Student: The target is a HEAT repeat domain-containing protein from Azospirillum argentinense: METLIRLLQTDLSAEDAAEVPAVIKDVSQDNERTAAAAVRLRGMLSKLGKPAHDVAIKVISDIASATAKKFLGL

The starting binder is an antibody Fv: VH: EVQLQQSGAELVRPGASVKLSCTASGFTFTKHFMHWVKQRPEQGLEWIGRINPYSGDTEYDPSFQGKATITADTSSNTAYLELSSLTSEDTAVYYCTRRSESTRNGMDYWGQGTSVTVSS VL: DIQMTQSPASLSASVGETVTITCRASGNLYGEVAWYQQKQGKSPQLLVYNTNNLADGVPSRFSGSGSGTQYSLKINSLQPEDFGSYYCQHTDFAGIVTFGGGTKLEVK

A model of the two together, with the target as the first chain:
Amino acid sequence: METLIRLLQTDLSAEDAAEVPAVIKDVSQDNERTAAAAVRLRGMLSKLGKPAHDVAIKVISDIASATAKKFLGL
Amino acid sequence: EVQLQQSGAELVRPGASVKLSCTASGFTFTKHFMHWVKQRPEQGLEWIGRINPYSGDTEYDPSFQGKATITADTSSNTAYLELSSLTSEDTAVYYCTRRSESTRNGMDYWGQGTSVTVSS
Amino acid sequence: DIQMTQSPASLSASVGETVTITCRASGNLYGEVAWYQQKQGKSPQLLVYNTNNLADGVPSRFSGSGSGTQYSLKINSLQPEDFGSYYCQHTDFAGIVTFGGGTKLEVK
Repeated sequence: METLIRLLQTDLSAEDAAEVPAVIKDVSQDNERTAAAAVRLRGMLSKLGKPAHDVAIKVISDIASATAKKFLGL
Repeated sequence: EVQLQQSGAELVRPGASVKLSCTASGFTFTKHFMHWVKQRPEQGLEWIGRINPYSGDTEYDPSFQGKATITADTSSNTAYLELSSLTSEDTAVYYCTRRSESTRNGMDYWGQGTSVTVSS
Repeated sequence: DIQMTQSPASLSASVGETVTITCRASGNLYGEVAWYQQKQGKSPQLLVYNTNNLADGVPSRFSGSGSGTQYSLKINSLQPEDFGSYYCQHTDFAGIVTFGGGTKLEVK
């Protein structure tokens, strides 16, 4: 989880990077915000270069809730 | 145009602290990570750390933990570097630089540098 | 920790020559490499980002290349304004920035 947060923060704008901890927390949990967080995370992933994207997908597959995986297409 | 204006040269004694400033203009300050880089005389570039001005989050090179403190003030579009417990090893030029939003790994604009001289 | 070795440390060349500066790393850099030029007494300036993308305003005689653990900056047909120091830079996935040790390019 911490590794994914830093990877995303490194590759995003400062504004988008500021949202990452909350988005990842909600994606890893199964709560009322999880679906919205997964959609937001999908948008963030689309901004990554391929090497970072491939690493991020591997980590997300390990930490994301089943609800979040459904919205991410995993 | 994009500018990073750094504060003037500092002559300080060992054991003191100094706080350097870097004022941004010509871009949205909160969209760009701000980095600090050290260059000792006739030496290469050393990364000190960076701040996310939007959130206040910081990251430092391990060798600067406890030496450097980076802050930012979004109301004045200014980043700061504080160096504590100064020694002769801190004599250097200090640059602020921004990371480009569109060039995610590039420092596309640099301040003019601030010379810090630590002498007895 | 990724260690970066930049070579050569110094280089003498004449105007019109082609030179290549290399960075080698202890681990995969995933193309997260930038190159900077620093003329004496001046701030560094970005030349290349993400391995092979020229920054705005950089002449096409500069080019970057590489993959994995080895990356290069090539300067075709050196001009008088190209003499100075050059640095490679990597940012890892944790956000730690590392610079190469630098290459001083001097007129022969």

How does it sit on the target?

Tutor: All structures and binding effects here are computed predictions, not measurements. Numbering runs sequentially along each chain.

The Fv covers the target's L12–S13 loop and nearby helices. VH K31, F33, N52 and Y54 gather around target A14, E15, A17 and A18. VH R99 hydrogen bonds to the target backbone at T10 and L12, while VH R104 forms a salt bridge with target D11, and VH E59 with target R6. VL Y30 rests on target P51, and VL F93 on target L7, A52 and V55. This is our first template, the best design so far, on which substitutions are made.

Student: What does VH R99T/VL F93S do?

Tutor: It is predicted to weaken binding greatly. No reliable pose emerges, so the new contacts are unknown. Threonine in CDR-H3 probably cannot reach the backbone that arginine holds, and serine in CDR-L3 lacks the ring that covers target L7, A52 and V55. Either could be responsible.

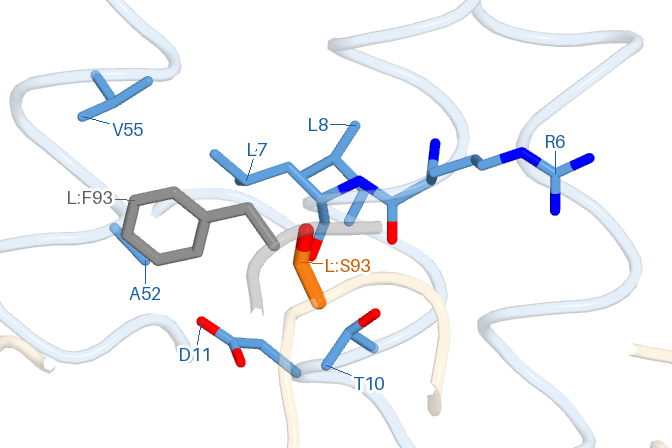
VL F93S is overlaid on the template's pose near target L7, A52 and V55, with the old side chain gray, the new orange and the target blue. Throughout, dashed lines are the polar contacts of just the one model drawn; the text counts only contacts that most of the models share.

Student: And VH S55D?

Tutor: That is expected to hurt. VH S55 in CDR-H2 only grazes target A18, and the variant's placement is uncertain. A carboxylate may be costly to bury beside alanine, though so light a contact explains little.

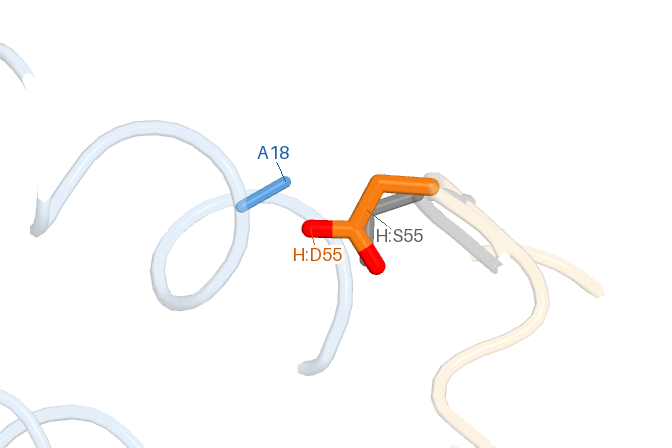
VH S55D is overlaid on the template's pose beside target A18.

Student: What about VH P53V?

Tutor: It is predicted to impair binding severely. This CDR-H2 proline hardly meets target A14, and the variant has no dependable pose. Proline restricts the backbone, so its value may lie in shaping the loop for its neighbours.

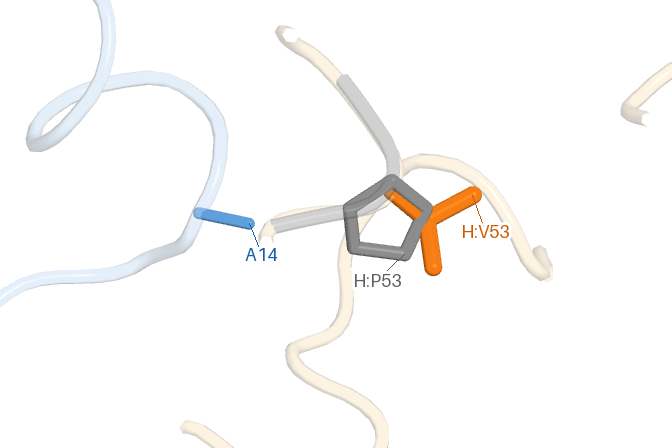
VH P53V is shown beside target A14.

Student: How does VH D57N/VL A94Q fare?

Tutor: The pair is predicted to diminish binding. VH D57 in CDR-H2 brushes target Q9, and VL A94 in CDR-L3 brushes target R6 and T10. One substitution removes a charge and the other adds bulk, but without a trustworthy new pose, these faint contacts leave the cause open.

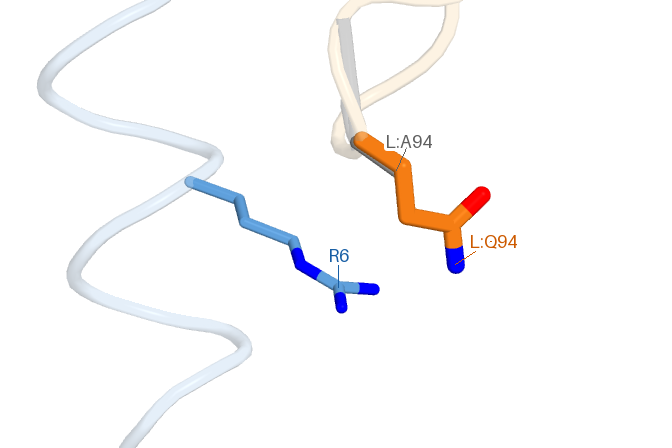
VL A94Q is shown beside target R6.

Student: And VH D57N/E101Y?

Tutor: This design is expected to hurt badly, and it cannot be placed reliably. VH E101 in CDR-H3 lies against target S13, where a bulky tyrosine might not fit. VH D57N is never tested alone, however, so its share is unknown.

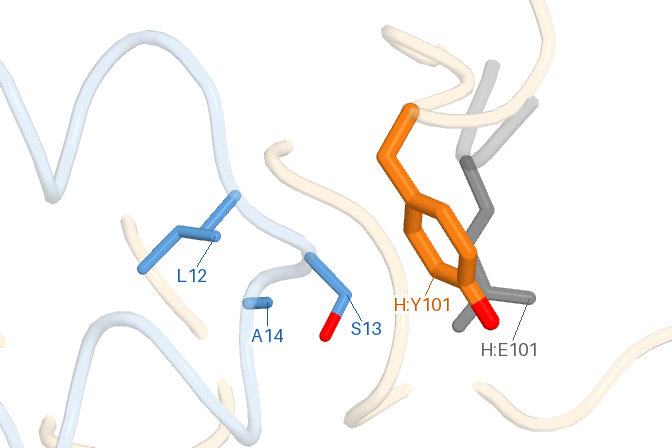
VH E101Y is overlaid on the template's pose near target L12, S13 and A14.

Student: What happens with VH R104T/VL D92E?

Tutor: Binding is predicted to weaken sharply. VH R104 in CDR-H3 pairs with target D11, whereas VL D92 in CDR-L3 just skims target T10. The new arrangement is unresolved. Losing a positive charge near target D11 is a plausible cause, though the longer VL glutamate may contribute.

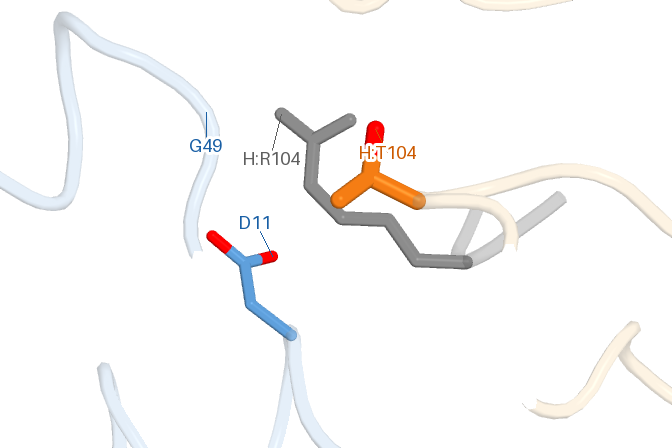
VH R104T is shown with target D11 and G49.

Student: What of VH H32I/N52M?

Tutor: It is predicted to impair binding greatly, with no clear pose. VH H32 in CDR-H1 scarcely reaches target A14, but VH N52 in CDR-H2 presses against that alanine and hydrogen bonds to its backbone. Methionine lacks the amide for that bond, a likely cost, although neither substitution is isolated.

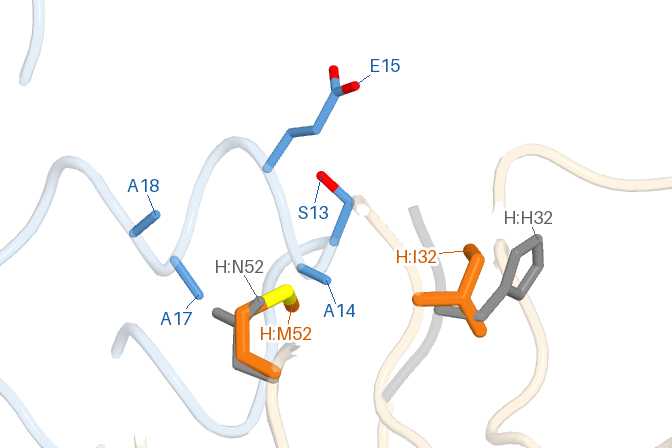
VH H32I/N52M is overlaid on the template's pose near target S13, A14 and E15.

Student: How about VH Y54V/VL Y30D?

Tutor: This is predicted to strengthen binding, and it becomes the template. Tyrosine at VH 54 in CDR-H2 contacts target E15 and A18, while valine reaches A14 too. VH T30 also gains packing and a backbone hydrogen bond with target E15, suggesting that the smaller side chain lets the helix settle closer. In CDR-L1, VL D30 still rests on target P51. Meanwhile, VL F93 loses target V55, and VH E101 comes near the like charge of target D16.

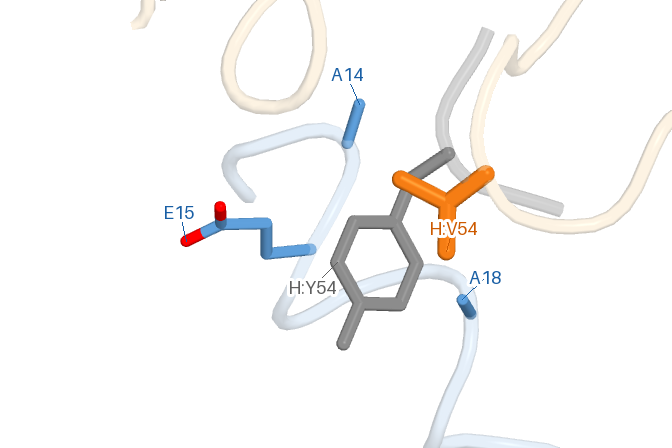
VH Y54V is shown with target A14, E15 and A18.

Student: And VL D30Y?

Tutor: Restoring tyrosine is predicted to improve binding, giving a new template. Both residues contact target P51, but an aromatic face probably suits proline's nonpolar ring better than a carboxylate does. The gain comes despite VL F93 losing its backbone hydrogen bond with target L7. Only VH Y54V now differs from the start, so that substitution is expected to help on its own.

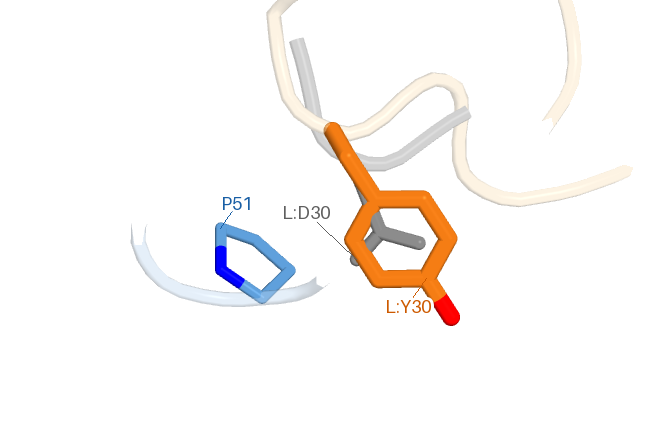
VL D30Y is shown beside target P51.

Student: What does VH R99L/E101K do?

Tutor: It is predicted to diminish binding drastically. In this template, VH R99 hydrogen bonds to the backbone of target L12, and VH E101 forms a salt bridge with target K47. The variant has no settled pose, but leucine cannot supply that hydrogen bond, and lysine may repel target K47 even though it could suit nearby D16.

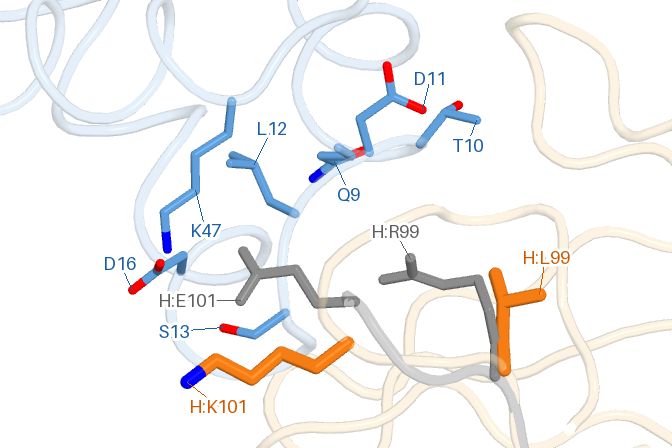
VH R99L/E101K is overlaid on the template's pose near target L12, D16 and K47.

Student: And VH R99E/R104S?

Tutor: That is expected to hurt greatly, and its geometry is uncertain. VH R104 now only skirts target D11 and G49, so the backbone bond from VH R99 looks the larger loss. Removing both arginines and adding an acid may also make CDR-H3 too negative for target D11.

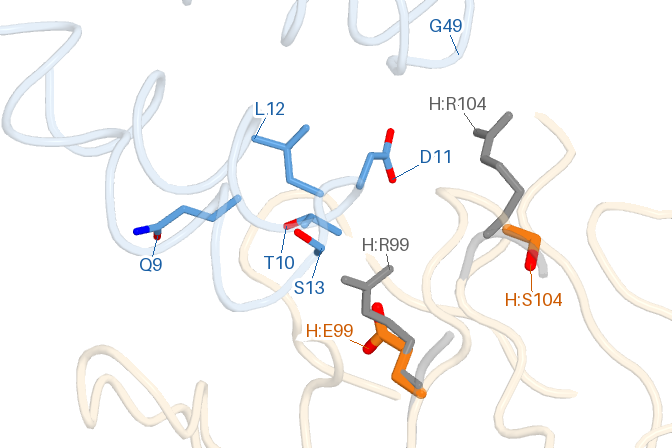
VH R99E/R104S is overlaid on the template's pose near target D11, L12 and G49.

Student: How does VH F33Y/R99T fare?

Tutor: It is predicted to weaken binding severely, with no credible placement. VH F33 in CDR-H1 covers target A14 and A17, where an added hydroxyl might be unwelcome. But VH R99 is replaced as well, so tyrosine cannot be judged separately.

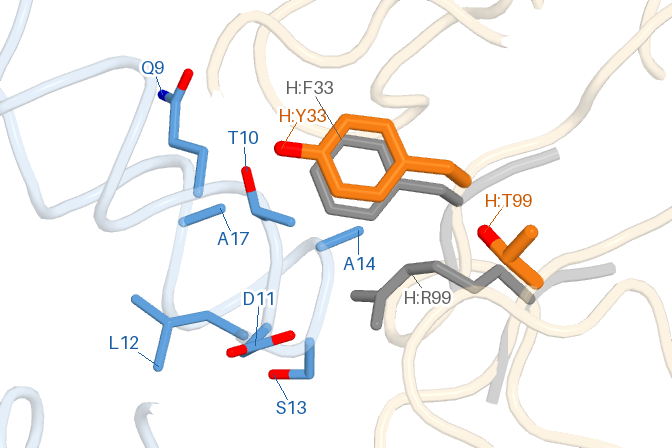
VH F33Y/R99T is shown with target L12, A14 and A17.

Student: What about VH R104H/N105R?

Tutor: The pair is predicted to boost binding and is carried forward as the template. At VH 105 in CDR-H3, asparagine's hydrogen bond to target D11 gives way to arginine's salt bridge, with added packing against target T10. Histidine at VH 104 remains marginal to target D11, and VH E101 gains a hydrogen bond to the backbone of target S13. The positive charge seems better placed at VH 105, although neither substitution is tested alone.

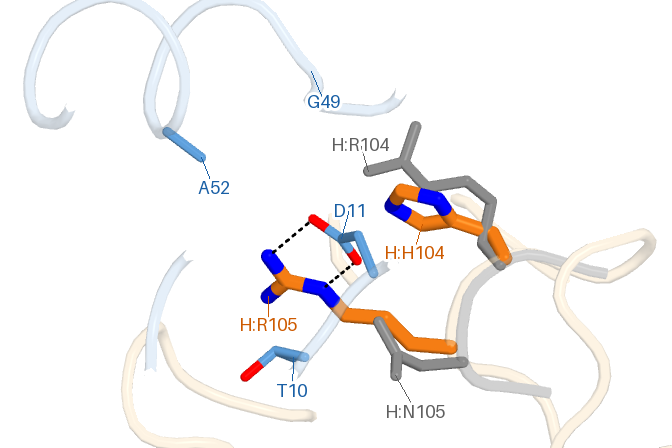
VH R104H/N105R is shown with target T10, D11 and G49.

Student: And VL G95I?

Tutor: It is predicted to impair binding heavily. This CDR-L3 glycine hydrogen bonds through its backbone to target T10, whereas isoleucine merely leans on that residue. Elsewhere, VH E101 loses its bonds to target S13 and K47, along with its closeness to D16. A branched side chain may distort the loop and shift the whole Fv.

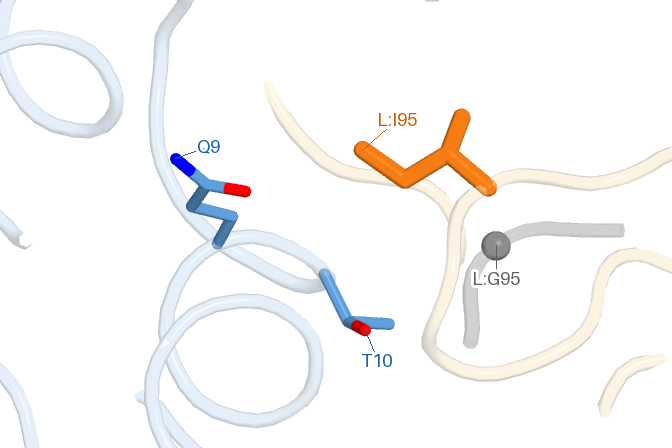
VL G95I is shown with target Q9 and T10.

Student: What happens with VH S55R/D57F?

Tutor: It is expected to hurt. Arginine at VH 55 contacts target A18, as serine does. VH D57, however, has a salt bridge with target R6 in this template, and phenylalanine trades it for packing on target P21. VH F33, R50 and R99 gain contacts around target Q9 and T10, and VH R50 is no longer close to target R6. The lost salt bridge may outweigh all that, though the new arginine could also be a burden.

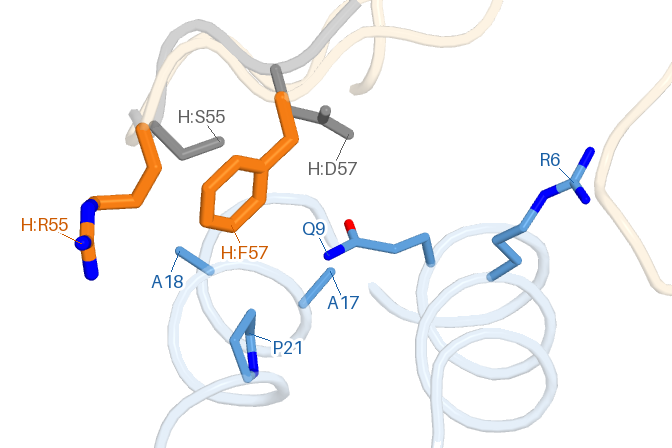
VH S55R/D57F is shown with target R6, A18 and P21.

Student: How about VH F33G?

Tutor: Binding is predicted to diminish greatly, and no firm pose is found. Glycine removes the entire ring that lies over target A14 and A17. Such small target side chains probably need a large nonpolar partner to fill the space above them.

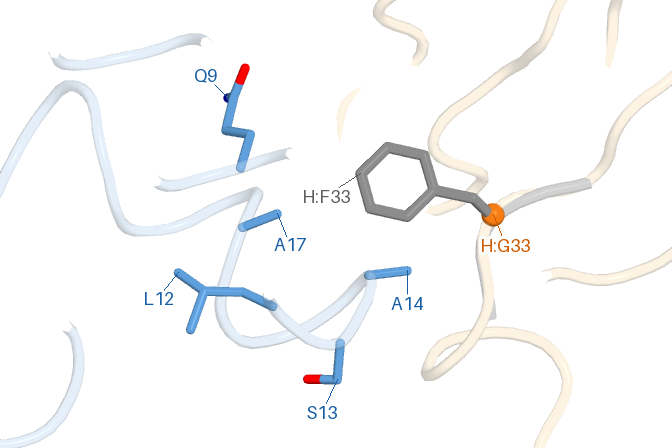
VH F33G is overlaid on the template's pose near target A14 and A17.

Student: And VH R99E by itself?

Tutor: It is predicted to weaken binding drastically, so replacing this arginine alone is enough for a large loss. The new contacts are unresolved, but glutamate cannot donate the hydrogen bond to the backbone of target L12. A need for a long donor would also fit the designs carrying threonine or leucine here.

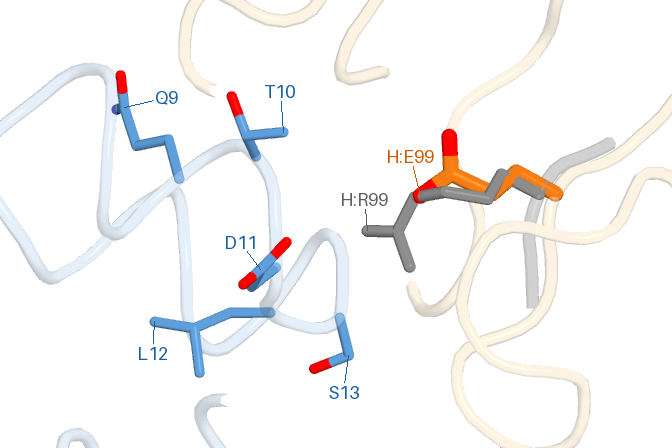
VH R99E is shown with target T10, D11 and L12.

Student: What does VH R50D/H104K do?

Tutor: It is predicted to impair binding. VH R50 in CDR-H2 sits near the like charge of target R6, while aspartate makes no lasting target contact. Lysine at VH 104 exchanges a glancing contact with target D11 for a hydrogen bond to the backbone of target K47. Both changes look favorable, so the contacts do not explain this outcome.

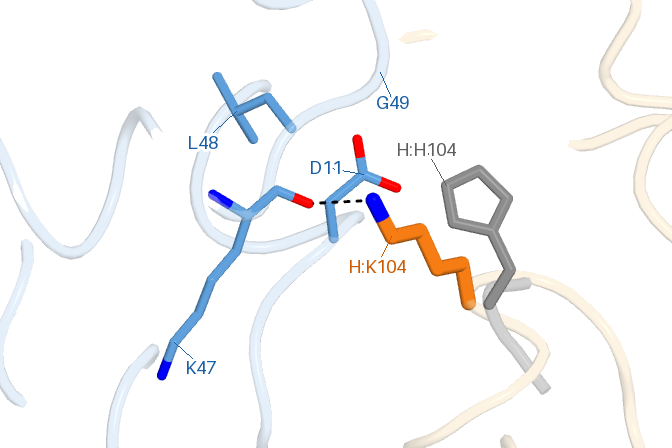
VH H104K is shown with target D11 and K47.

Student: Which design is best overall?

Tutor: The one carrying VH Y54V/R104H/N105R, with VL as it began. It has a confidently modelled interface and is predicted to strengthen binding greatly over the start: VH: EVQLQQSGAELVRPGASVKLSCTASGFTFTKHFMHWVKQRPEQGLEWIGRINPVSGDTEYDPSFQGKATITADTSSNTAYLELSSLTSEDTAVYYCTRRSESTHRGMDYWGQGTSVTVSS VL: DIQMTQSPASLSASVGETVTITCRASGNLYGEVAWYQQKQGKSPQLLVYNTNNLADGVPSRFSGSGSGTQYSLKINSLQPEDFGSYYCQHTDFAGIVTFGGGTKLEVK

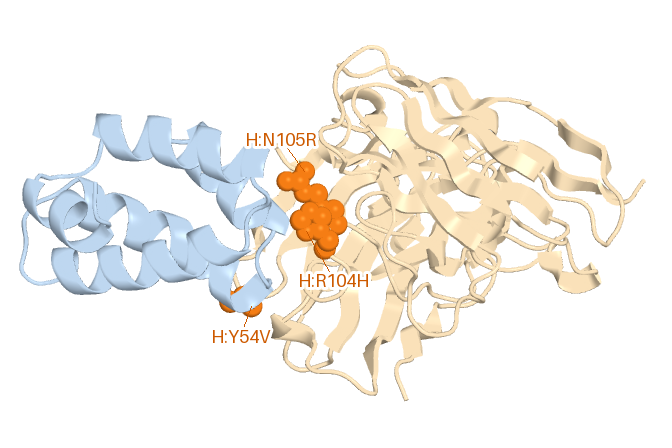
The whole final complex shows the target in pale blue, the binder in pale orange and VH Y54V/R104H/N105R as orange spheres.

Student: So what does this target want from a binder?

Tutor: Along target T10 to S13, the predictions favor well-placed polar groups: arginine at VH 99 for the backbone, arginine at VH 105 for D11 (tested only with histidine at VH 104), and glycine at VL 95 for its backbone bond to T10. Acids at VH 57 and 59 meet target R6, and one at VH 101 meets target K47.

Around target A14, A17 and A18, they favor a close fit, with an aromatic ring at VH 33, a hydrogen-bonding amide at VH 52, proline at VH 53 and compact valine at VH 54. Aromatics at VL 30 and 93 cover the nonpolar patch of target L7, P51 and A52.

They argue against replacing VH R99 or P53, stripping the ring from VH F33, adding bulk at VL 95, or putting aspartate at VH 55 or VL 30. Preferences drawn from paired substitutions or contacts alone are less certain, and an added contact or a relieved repulsion does not by itself mean stronger predicted binding.